# Designing an antibody against a BRO-N domain protein

The target is a BRO-N domain-containing protein from Nostocaceae, possibly a single domain of it. Its site combines helices and strands, with hydrophobic side chains among charged and polar ones.

Target sequence: MSDLSVFVFESQQVRFVGTPEKPEWVAADVCAILEIKNPNDALGSFDEDERGLANVYTPVDDNPQGQEMLTVTEAGLNKHFSLSL

Starting antibody Fv: VH: QVQLQQSGPRLVRPSQTLSLTCAISGDSVSKDYTVWSWIRQSPSRGLEWLGRTFYEKTWRNDYAVSVKSRITVNPDTSRNQFTLQLNSVTPEDTALYYCARNQIIVSPDDNNAFDYWGQGTLVTVSS VL: QSALTQPASVSGSPGQSITISCTGTSSDVLTYGFVNWYQQHPDKAPKVLLYEDSKRASGVSSRFSGSKSGNTASLTISGLQAEDQADYHCSSLTGNGGWVFGGGTKLTVL

Structure prediction before any mutation:
Amino acid sequence: MSDLSVFVFESQQVRFVGTPEKPEWVAADVCAILEIKNPNDALGSFDEDERGLANVYTPVDDNPQGQEMLTVTEAGLNKHFSLSL
Amino acid sequence: QVQLQQSGPRLVRPSQTLSLTCAISGDSVSKDYTVWSWIRQSPSRGLEWLGRTFYEKTWRNDYAVSVKSRITVNPDTSRNQFTLQLNSVTPEDTALYYCARNQIIVSPDDNNAFDYWGQGTLVTVSS
Amino acid sequence: QSALTQPASVSGSPGQSITISCTGTSSDVLTYGFVNWYQQHPDKAPKVLLYEDSKRASGVSSRFSGSKSGNTASLTISGLQAEDQADYHCSSLTGNGGWVFGGGTKLTVL
Repeated sequence: MSDLSVFVFESQQVRFVGTPEKPEWVAADVCAILEIKNPNDALGSFDEDERGLANVYTPVDDNPQGQEMLTVTEAGLNKHFSLSL
Repeated sequence: QVQLQQSGPRLVRPSQTLSLTCAISGDSVSKDYTVWSWIRQSPSRGLEWLGRTFYEKTWRNDYAVSVKSRITVNPDTSRNQFTLQLNSVTPEDTALYYCARNQIIVSPDDNNAFDYWGQGTLVTVSS
Repeated sequence: QSALTQPASVSGSPGQSITISCTGTSSDVLTYGFVNWYQQHPDKAPKVLLYEDSKRASGVSSRFSGSKSGNTASLTISGLQAEDQADYHCSSLTGNGGWVFGGGTKLTVL
């Protein structure tokens, strides 16, 4: 998964790192948009299918350089934030 | 406050296994989103990341390609520590070994830098 | 060979500013990635100074600043002080969850 995609919600960017079949978004971006004060508390109760892990990068050859970030799935957004992107 | 305390032998003979322990206080080795690494330093190669263990859904390990065939990093939840095992050592494995902690980014204020390090253990591989 | 190249040494006098570079060995290594900077005094473990190219870690003086232009990151130390004499390392995440470090730069304060 080589490319970073960005969704725009309320004029703010949310990084997409999933596939159309298994959509996932960067948790920090979602929490920032929703102005969640304690992201660790909010995400700590998520089930296994509601979150993931991604190395978020801009593709550079076969050895991308990036940040290691927690993601949320569509299920996590729907259940915990009542949000569809 | 988080502290990482290292222990282990300082002299290892060639072909033997180097074993080090990193004991954690002020945090838990099994804490979600928290990553535990071994990093070594030598005058000729500088700092070199070796491998890690962390819990995310399951226990996970990643190892540097240069040592992948010889390294094991294991958590020990009952003692709140993690270990390094490096098999079949040679004099080129002589280095100052550190354990270190970093985070998976969860909130906007998190970052991936190594924020806590052990005191370092100088391991000499020699006959 | 490391994917990140640093000068082996730099020097400056108290009160001056100095800059330490960190360059990717291929032209795109740092262009699309992030660099962290660590300070290491003799016989001590490294301590994070900057993350995400330019953000200061908690408790780090504003005399330390960072920037990145293309494939080169820079750490600038203004108002040099004797205690700034140390080794400085840049680092970046690899695509396999590992890390690469530059060779390190020894700063001497004259």

Numbering runs sequentially along each chain, without an antibody numbering scheme. Every structure here is modeled, and every verdict on binding is a prediction from the modeled interface, not a measurement.

## Candidate 1

What happens with alanine in place of heavy-chain Ile105 and lysine in place of light-chain Leu93?

Result: Predicted binding is greatly reduced, so the start remains the running best. Ile105 rests against target Gln67 and Met69, and Leu93 against target Gln67 and Glu68. The variant cannot be placed reliably, so lost packing is only a plausible explanation.

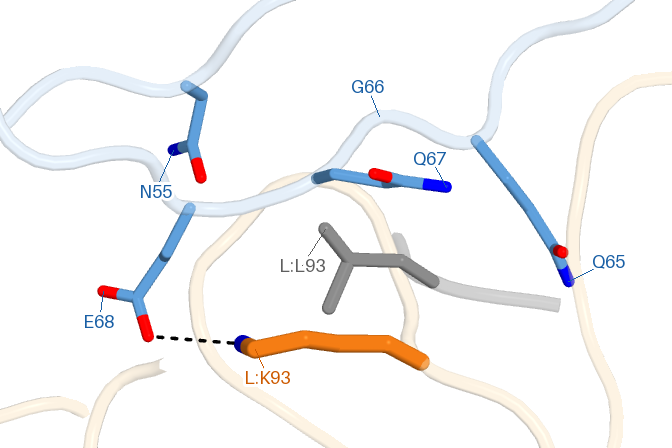
Lysine in place of light-chain Leu93 near target Gln67 and Glu68, with the old side chain gray, the new one orange and target residues blue. Here and below, any dashes link polar atoms that lie close in one sampled model; a bond that most other predictions lack is treated as absent in the text.

## Candidate 2

What about tyrosine in place of heavy-chain Ile105 and methionine in place of light-chain Asp28?

Result: This is expected to be a much weaker binder and is dropped. Ile105, in CDR-H3, makes backbone hydrogen bonds with target Glu68 and Leu70, while Asp28 touches target Val60. A bulky ring might disturb that backbone pairing, but no dependable structure shows it.

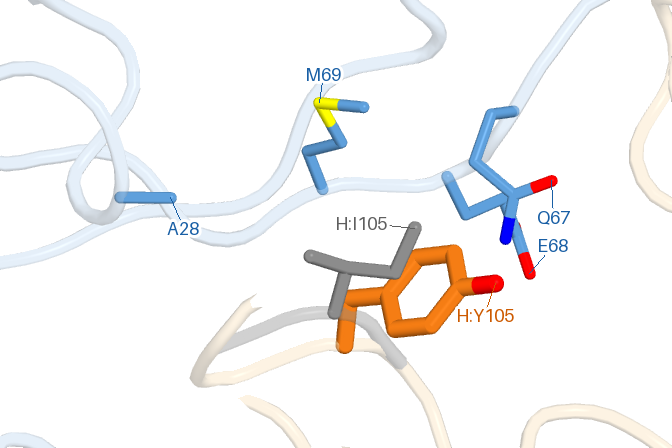
Tyrosine in place of heavy-chain Ile105, near target Gln67 and Met69.

## Candidate 3

How do phenylalanine in place of light-chain Leu93 and valine in place of light-chain Thr94 fare?

Result: Predicted binding is improved, and both CDR-L3 swaps carry forward. Phe93 lies against target Asn55 and Glu68, where leucine met Gln67 and Glu68. Val94 gives up threonine's backbone hydrogen bond to target Asn55, and heavy-chain Asn112 loses its bond to target Glu68. The ring's broad face may outweigh these losses, though neither swap is tested alone.

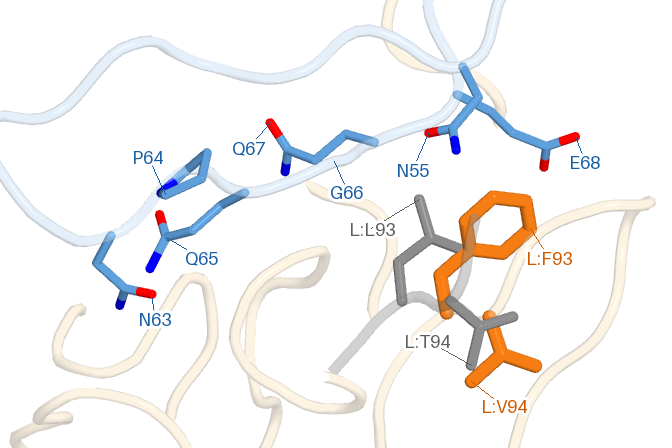
Phenylalanine and valine in place of light-chain Leu93 and Thr94, near target Asn55 and Glu68.

## Candidate 4

What follows from threonine in place of heavy-chain Arg52, tyrosine in place of heavy-chain Phe54 and histidine in place of light-chain Tyr32?

Result: The set is computed to be strongly unfavorable and is discarded. In the running best, Arg52 forms a salt bridge with target Glu68, Phe54 meets target Leu53, and Tyr32 contacts target Tyr57 and Gly66. Removing the charge pair could be costly, but the variant's placement is uncertain.

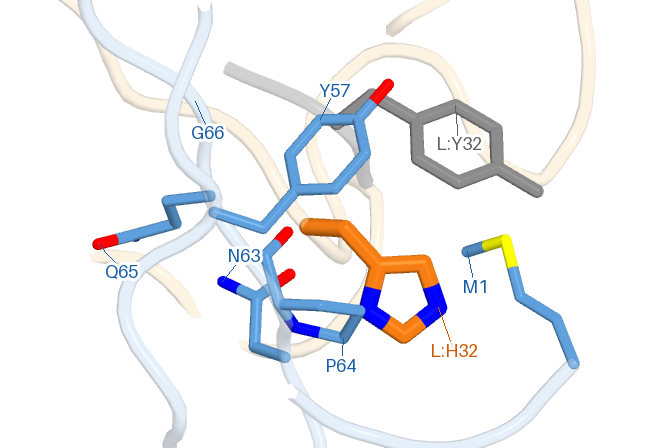
Histidine in place of light-chain Tyr32, laid onto the earlier design's pose near target Tyr57 and Gly66.

## Candidate 5

What does aspartate in place of light-chain Gly95 do?

Result: Predicted binding is reduced, so glycine stays. Glycine only grazes target Asn55, whereas aspartate hydrogen-bonds to it and touches target Pro64. These added contacts do not explain the loss; the loop may need glycine's flexibility.

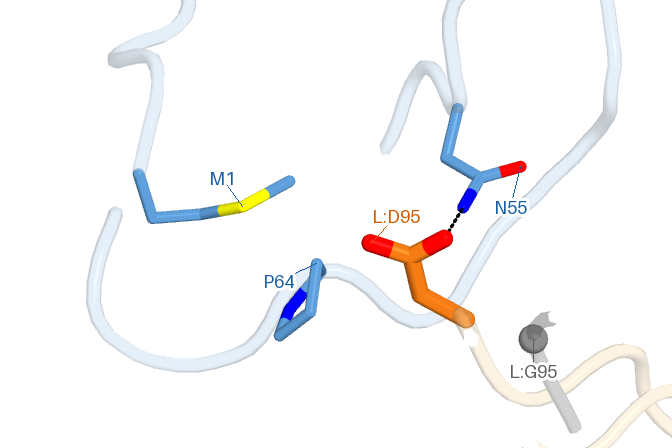
Aspartate in place of light-chain Gly95, near target Asn55 and Pro64.

## Candidate 6

How does glycine in place of heavy-chain Ser107 fare?

Result: The swap is computed to be favorable and joins the running best. Serine sits against target Pro39, while glycine only brushes target Ala28 and Pro39. Since contact shrinks, the gain may come from letting CDR-H3 bend more easily.

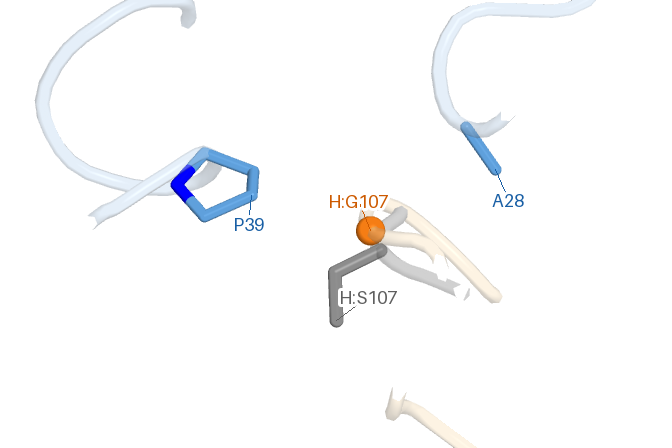
Glycine in place of heavy-chain Ser107, near target Ala28 and Pro39.

## Candidate 7

What if the heavy chain takes serine in place of Ile105, threonine in place of Val106 and leucine in place of Gly107?

Result: A much weaker binder is expected, and none is kept. Ile105 normally covers target Gln67 and Met69, and Val106 meets target Pro39, Asn40 and Leu70. Hydroxyls may suit this largely nonpolar surface poorly, and leucine may restrict the loop, but the new complex is too uncertain to tell.

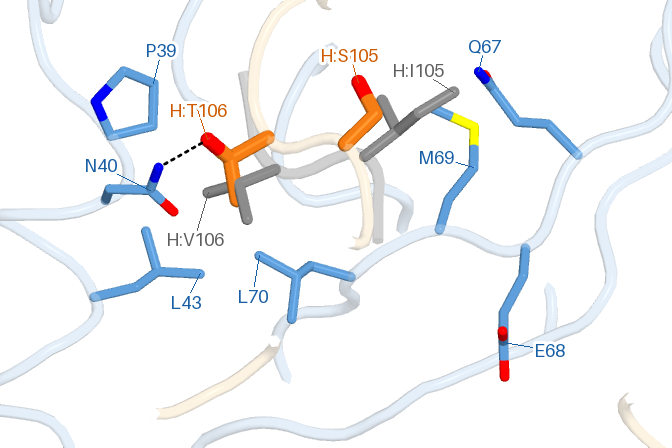
Serine and threonine in place of heavy-chain Ile105 and Val106, near target Pro39, Met69 and Leu70.

## Candidate 8

What comes of tyrosine in place of both light-chain Phe34 and light-chain Phe93?

Result: This is expected to be a stronger binder and becomes the running best. Tyr34 keeps its contact with target Gln67 and adds packing and a backbone hydrogen bond with target Gln65. Tyr93 meets target Glu68 as phenylalanine did, and light-chain Tyr32 now reaches target Asn63. Wider coverage of this polar stretch may explain the gain.

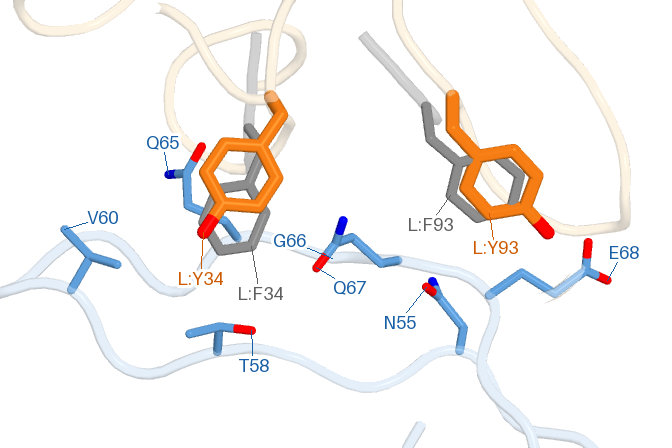
Tyrosines in place of light-chain Phe34 and Phe93, near target Gln65, Gln67 and Glu68.

## Candidate 9

What about valine in place of heavy-chain Tyr33 and phenylalanine in place of light-chain Tyr32?

Result: Predicted binding is essentially unchanged, and the running best stands. Valine loses tyrosine's hydrogen bonds to target Leu43 and Arg51 and hardly reaches target Leu70. Phe32 retains the backbone bond to target Gly66 but not the packing against Asn63 and Pro64. The contacts do not explain why this costs so little.

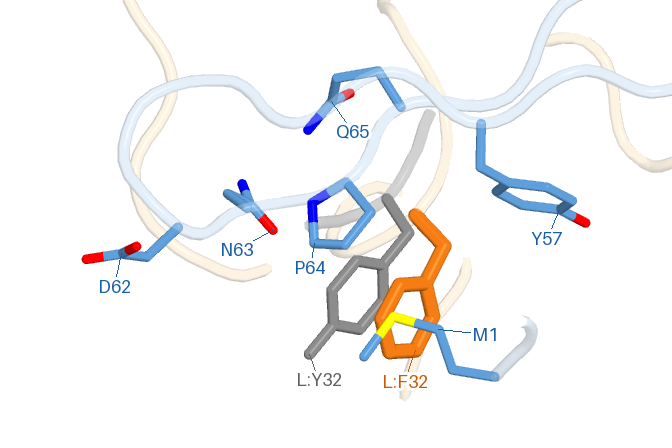
Phenylalanine in place of light-chain Tyr32, near target Asn63 and Pro64.

## Candidate 10

How do tryptophan in place of heavy-chain Gly107, valine in place of heavy-chain Pro108 and isoleucine in place of light-chain Thr31 fare?

Result: Together they are computed to be highly unfavorable and are dropped. Trp107 settles against target Lys37 and Pro39, but Val108 lacks proline's contact with target Ala32, and heavy-chain Val106 loses target Asn40. Ile31 preserves threonine's contacts with target Asn63 and Gln65. Replacing glycine and proline may distort the CDR-H3 turn.

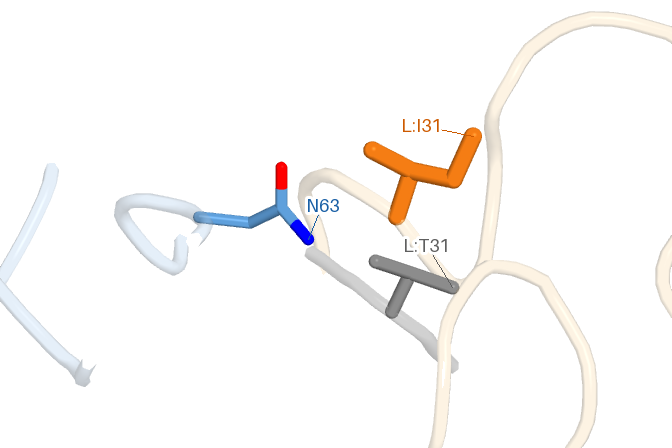
Isoleucine in place of light-chain Thr31, near target Asn63.

## Candidate 11

What happens with proline in place of heavy-chain Ile105 and phenylalanine in place of light-chain Tyr32?

Result: Predicted binding is sharply reduced, and neither is kept. Pro105 holds the backbone bond to target Leu70 but loses the one to Glu68, along with packing against Gln67 and Met69. Phe32 keeps tyrosine's contacts and adds target Met1. Proline, which has no backbone NH to donate, is the likelier cause.

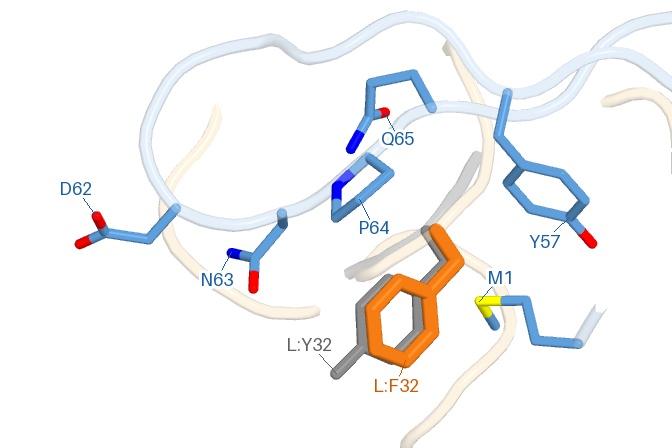
Phenylalanine in place of light-chain Tyr32, near target Met1, Asn63 and Pro64.

## Candidate 12

What follows from tyrosine in place of heavy-chain Phe54 and asparagine in place of light-chain Gly33?

Result: The pair is computed to be about neutral and is not adopted. Tyr54 touches target Leu53 more lightly than phenylalanine does. Asn33, like glycine, only skims target Gln65 and Gly66, so its amide appears to add little.

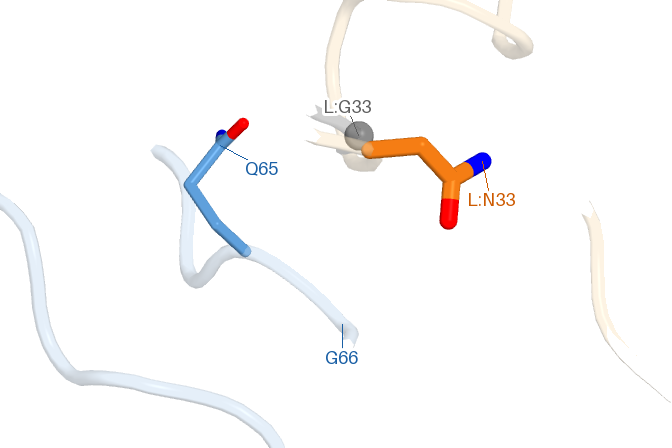
Asparagine in place of light-chain Gly33, near target Gln65 and Gly66.

## Candidate 13

What about tyrosine in place of heavy-chain Ile104 and leucine in place of light-chain Gly95?

Result: This is expected to be a far weaker binder and is set aside. Ile104 nestles among target Leu53, Glu68, Met69 and Leu70; tyrosine loses the last two, suggesting that a flat ring fits poorly. Leu95 gains packing against target Asn55, but hydrogen bonds to target Arg51 and Gln67 disappear elsewhere.

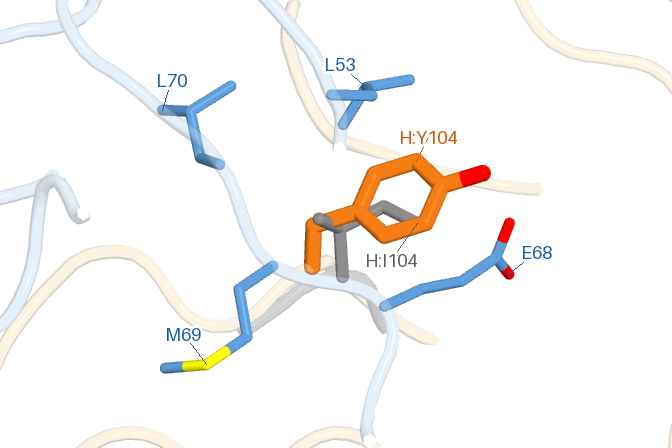
Tyrosine in place of heavy-chain Ile104, near target Leu53, Met69 and Leu70.

## Candidate 14

How do lysine in place of heavy-chain Phe54 and serine in place of light-chain Tyr93 fare?

Result: Predicted binding is reduced, so both rings stay. Their packing against target Leu53 and Glu68, respectively, gives way to glancing contacts. Heavy-chain Arg60 gains a salt bridge to target Glu48, while heavy-chain Asp32 and Lys57 lose polar links to the target. Lost aromatic surface plausibly contributes.

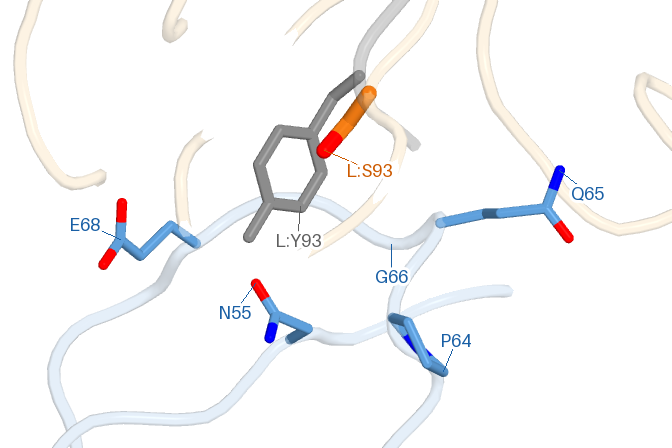
Serine in place of light-chain Tyr93, near target Gly66 and Glu68.

## Candidate 15

What comes of methionine in place of heavy-chain Glu56, asparagine in place of light-chain Tyr32 and threonine in place of light-chain Asp53?

Result: Predicted binding is improved, and all three carry forward. Glu56, in CDR-H2, scarcely reaches the target, whereas methionine lies across target Arg51, Gly52, Leu53 and Leu70. A flexible nonpolar side chain probably suits those leucines better than a carboxylate.

Asn32 trades ring packing for a hydrogen bond to the backbone of target Pro64, and Thr53 makes no lasting contact. Heavy-chain Tyr33 spreads onto target Asn40, Leu43 and Gly44, while heavy-chain Asp32 loses its salt bridge to target Arg51. No single swap can take the credit.

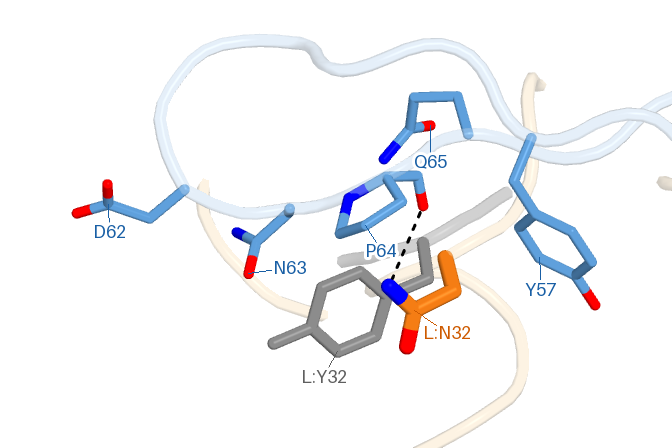
Asparagine in place of light-chain Tyr32, near target Asn63 and Pro64.

## Candidate 16

What if the light chain takes tyrosine in place of Asn32, leucine in place of Tyr93 and threonine in place of Val94?

Result: Restoring these starting residues is computed to be strongly unfavorable, and the running best stands. Tyr32 lacks asparagine's hydrogen bonds to target Pro64 and Gly66. Leu93 touches target Gln67 and Glu68 but loses the Asn55 packing and Glu68 hydrogen bond, and Thr94 only grazes target Asn55. Regained heavy-chain bonds to the backbone of target Glu68 apparently cannot compensate.

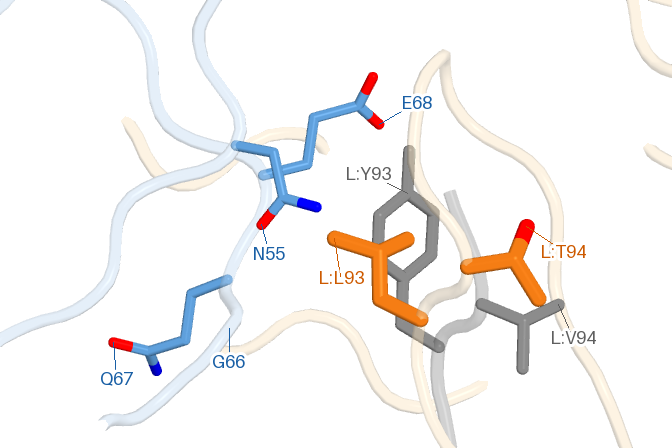
Leucine and threonine in place of light-chain Tyr93 and Val94, near target Asn55 and Glu68.

## Candidate 17

What does phenylalanine in place of light-chain Tyr93 do?

Result: Predicted binding is about unchanged, so tyrosine stays. Phenylalanine still rests against target Glu68 but loses the hydrogen bond to it and the contact with target Asn55. The ring therefore seems to matter more than its hydroxyl.

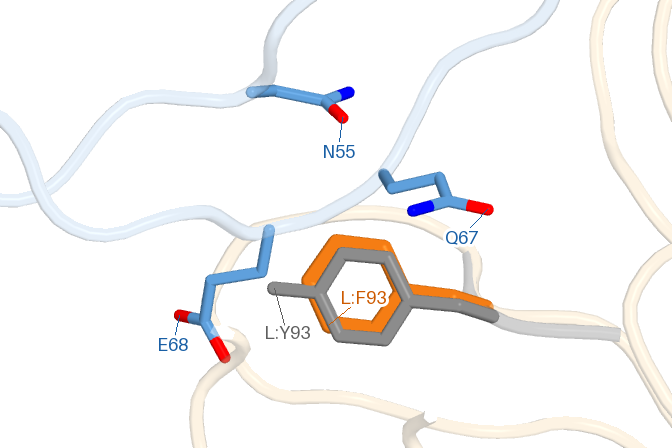
Phenylalanine in place of light-chain Tyr93, near target Asn55 and Glu68.

## The overall best

Candidate 15 is the overall best, with predicted binding greatly improved over the start. It carries heavy-chain Met56 and Gly107, and light-chain Asn32, Tyr34, Thr53, Tyr93 and Val94.

Final sequences: VH: QVQLQQSGPRLVRPSQTLSLTCAISGDSVSKDYTVWSWIRQSPSRGLEWLGRTFYMKTWRNDYAVSVKSRITVNPDTSRNQFTLQLNSVTPEDTALYYCARNQIIVGPDDNNAFDYWGQGTLVTVSS VL: QSALTQPASVSGSPGQSITISCTGTSSDVLTNGYVNWYQQHPDKAPKVLLYETSKRASGVSSRFSGSKSGNTASLTISGLQAEDQADYHCSSYVGNGGWVFGGGTKLTVL

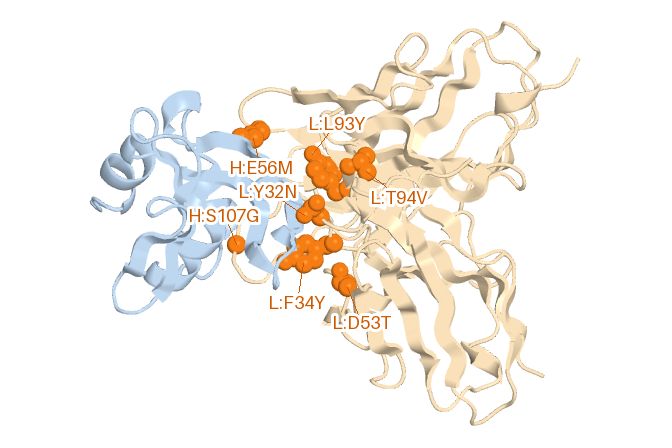
The whole final complex, with the target pale blue, the binder pale orange and side chains that differ from the start as orange spheres.

## What this target wants from a binder

The predictions favor branched hydrophobic side chains at heavy-chain 104 to 106, covering target Pro39, Leu53, Met69 and Leu70 while the backbone bonds to the target. Glycine at heavy-chain 107 is the only improvement shown in isolation, and the neighboring Pro108 meets target Ala28 and Ala32. In CDR-H2, the favored design pairs Arg52 with target Glu68 and sets a ring at 54 and methionine at 56 against target Leu53.

On the light chain, the predictions favor an aromatic ring at 93 against target Glu68, with Asn32 and Tyr34 along target Pro64 to Gln67, though these arrived in combined swaps.

They disfavor aspartate at light-chain 95, and combinations that replace heavy-chain Arg52, Ile104 or Ile105, enlarge heavy-chain Gly107, or remove the ring at light-chain 93. An extra hydrogen bond does not reliably improve predicted binding; nonpolar fit and loop shape appear to be better guides.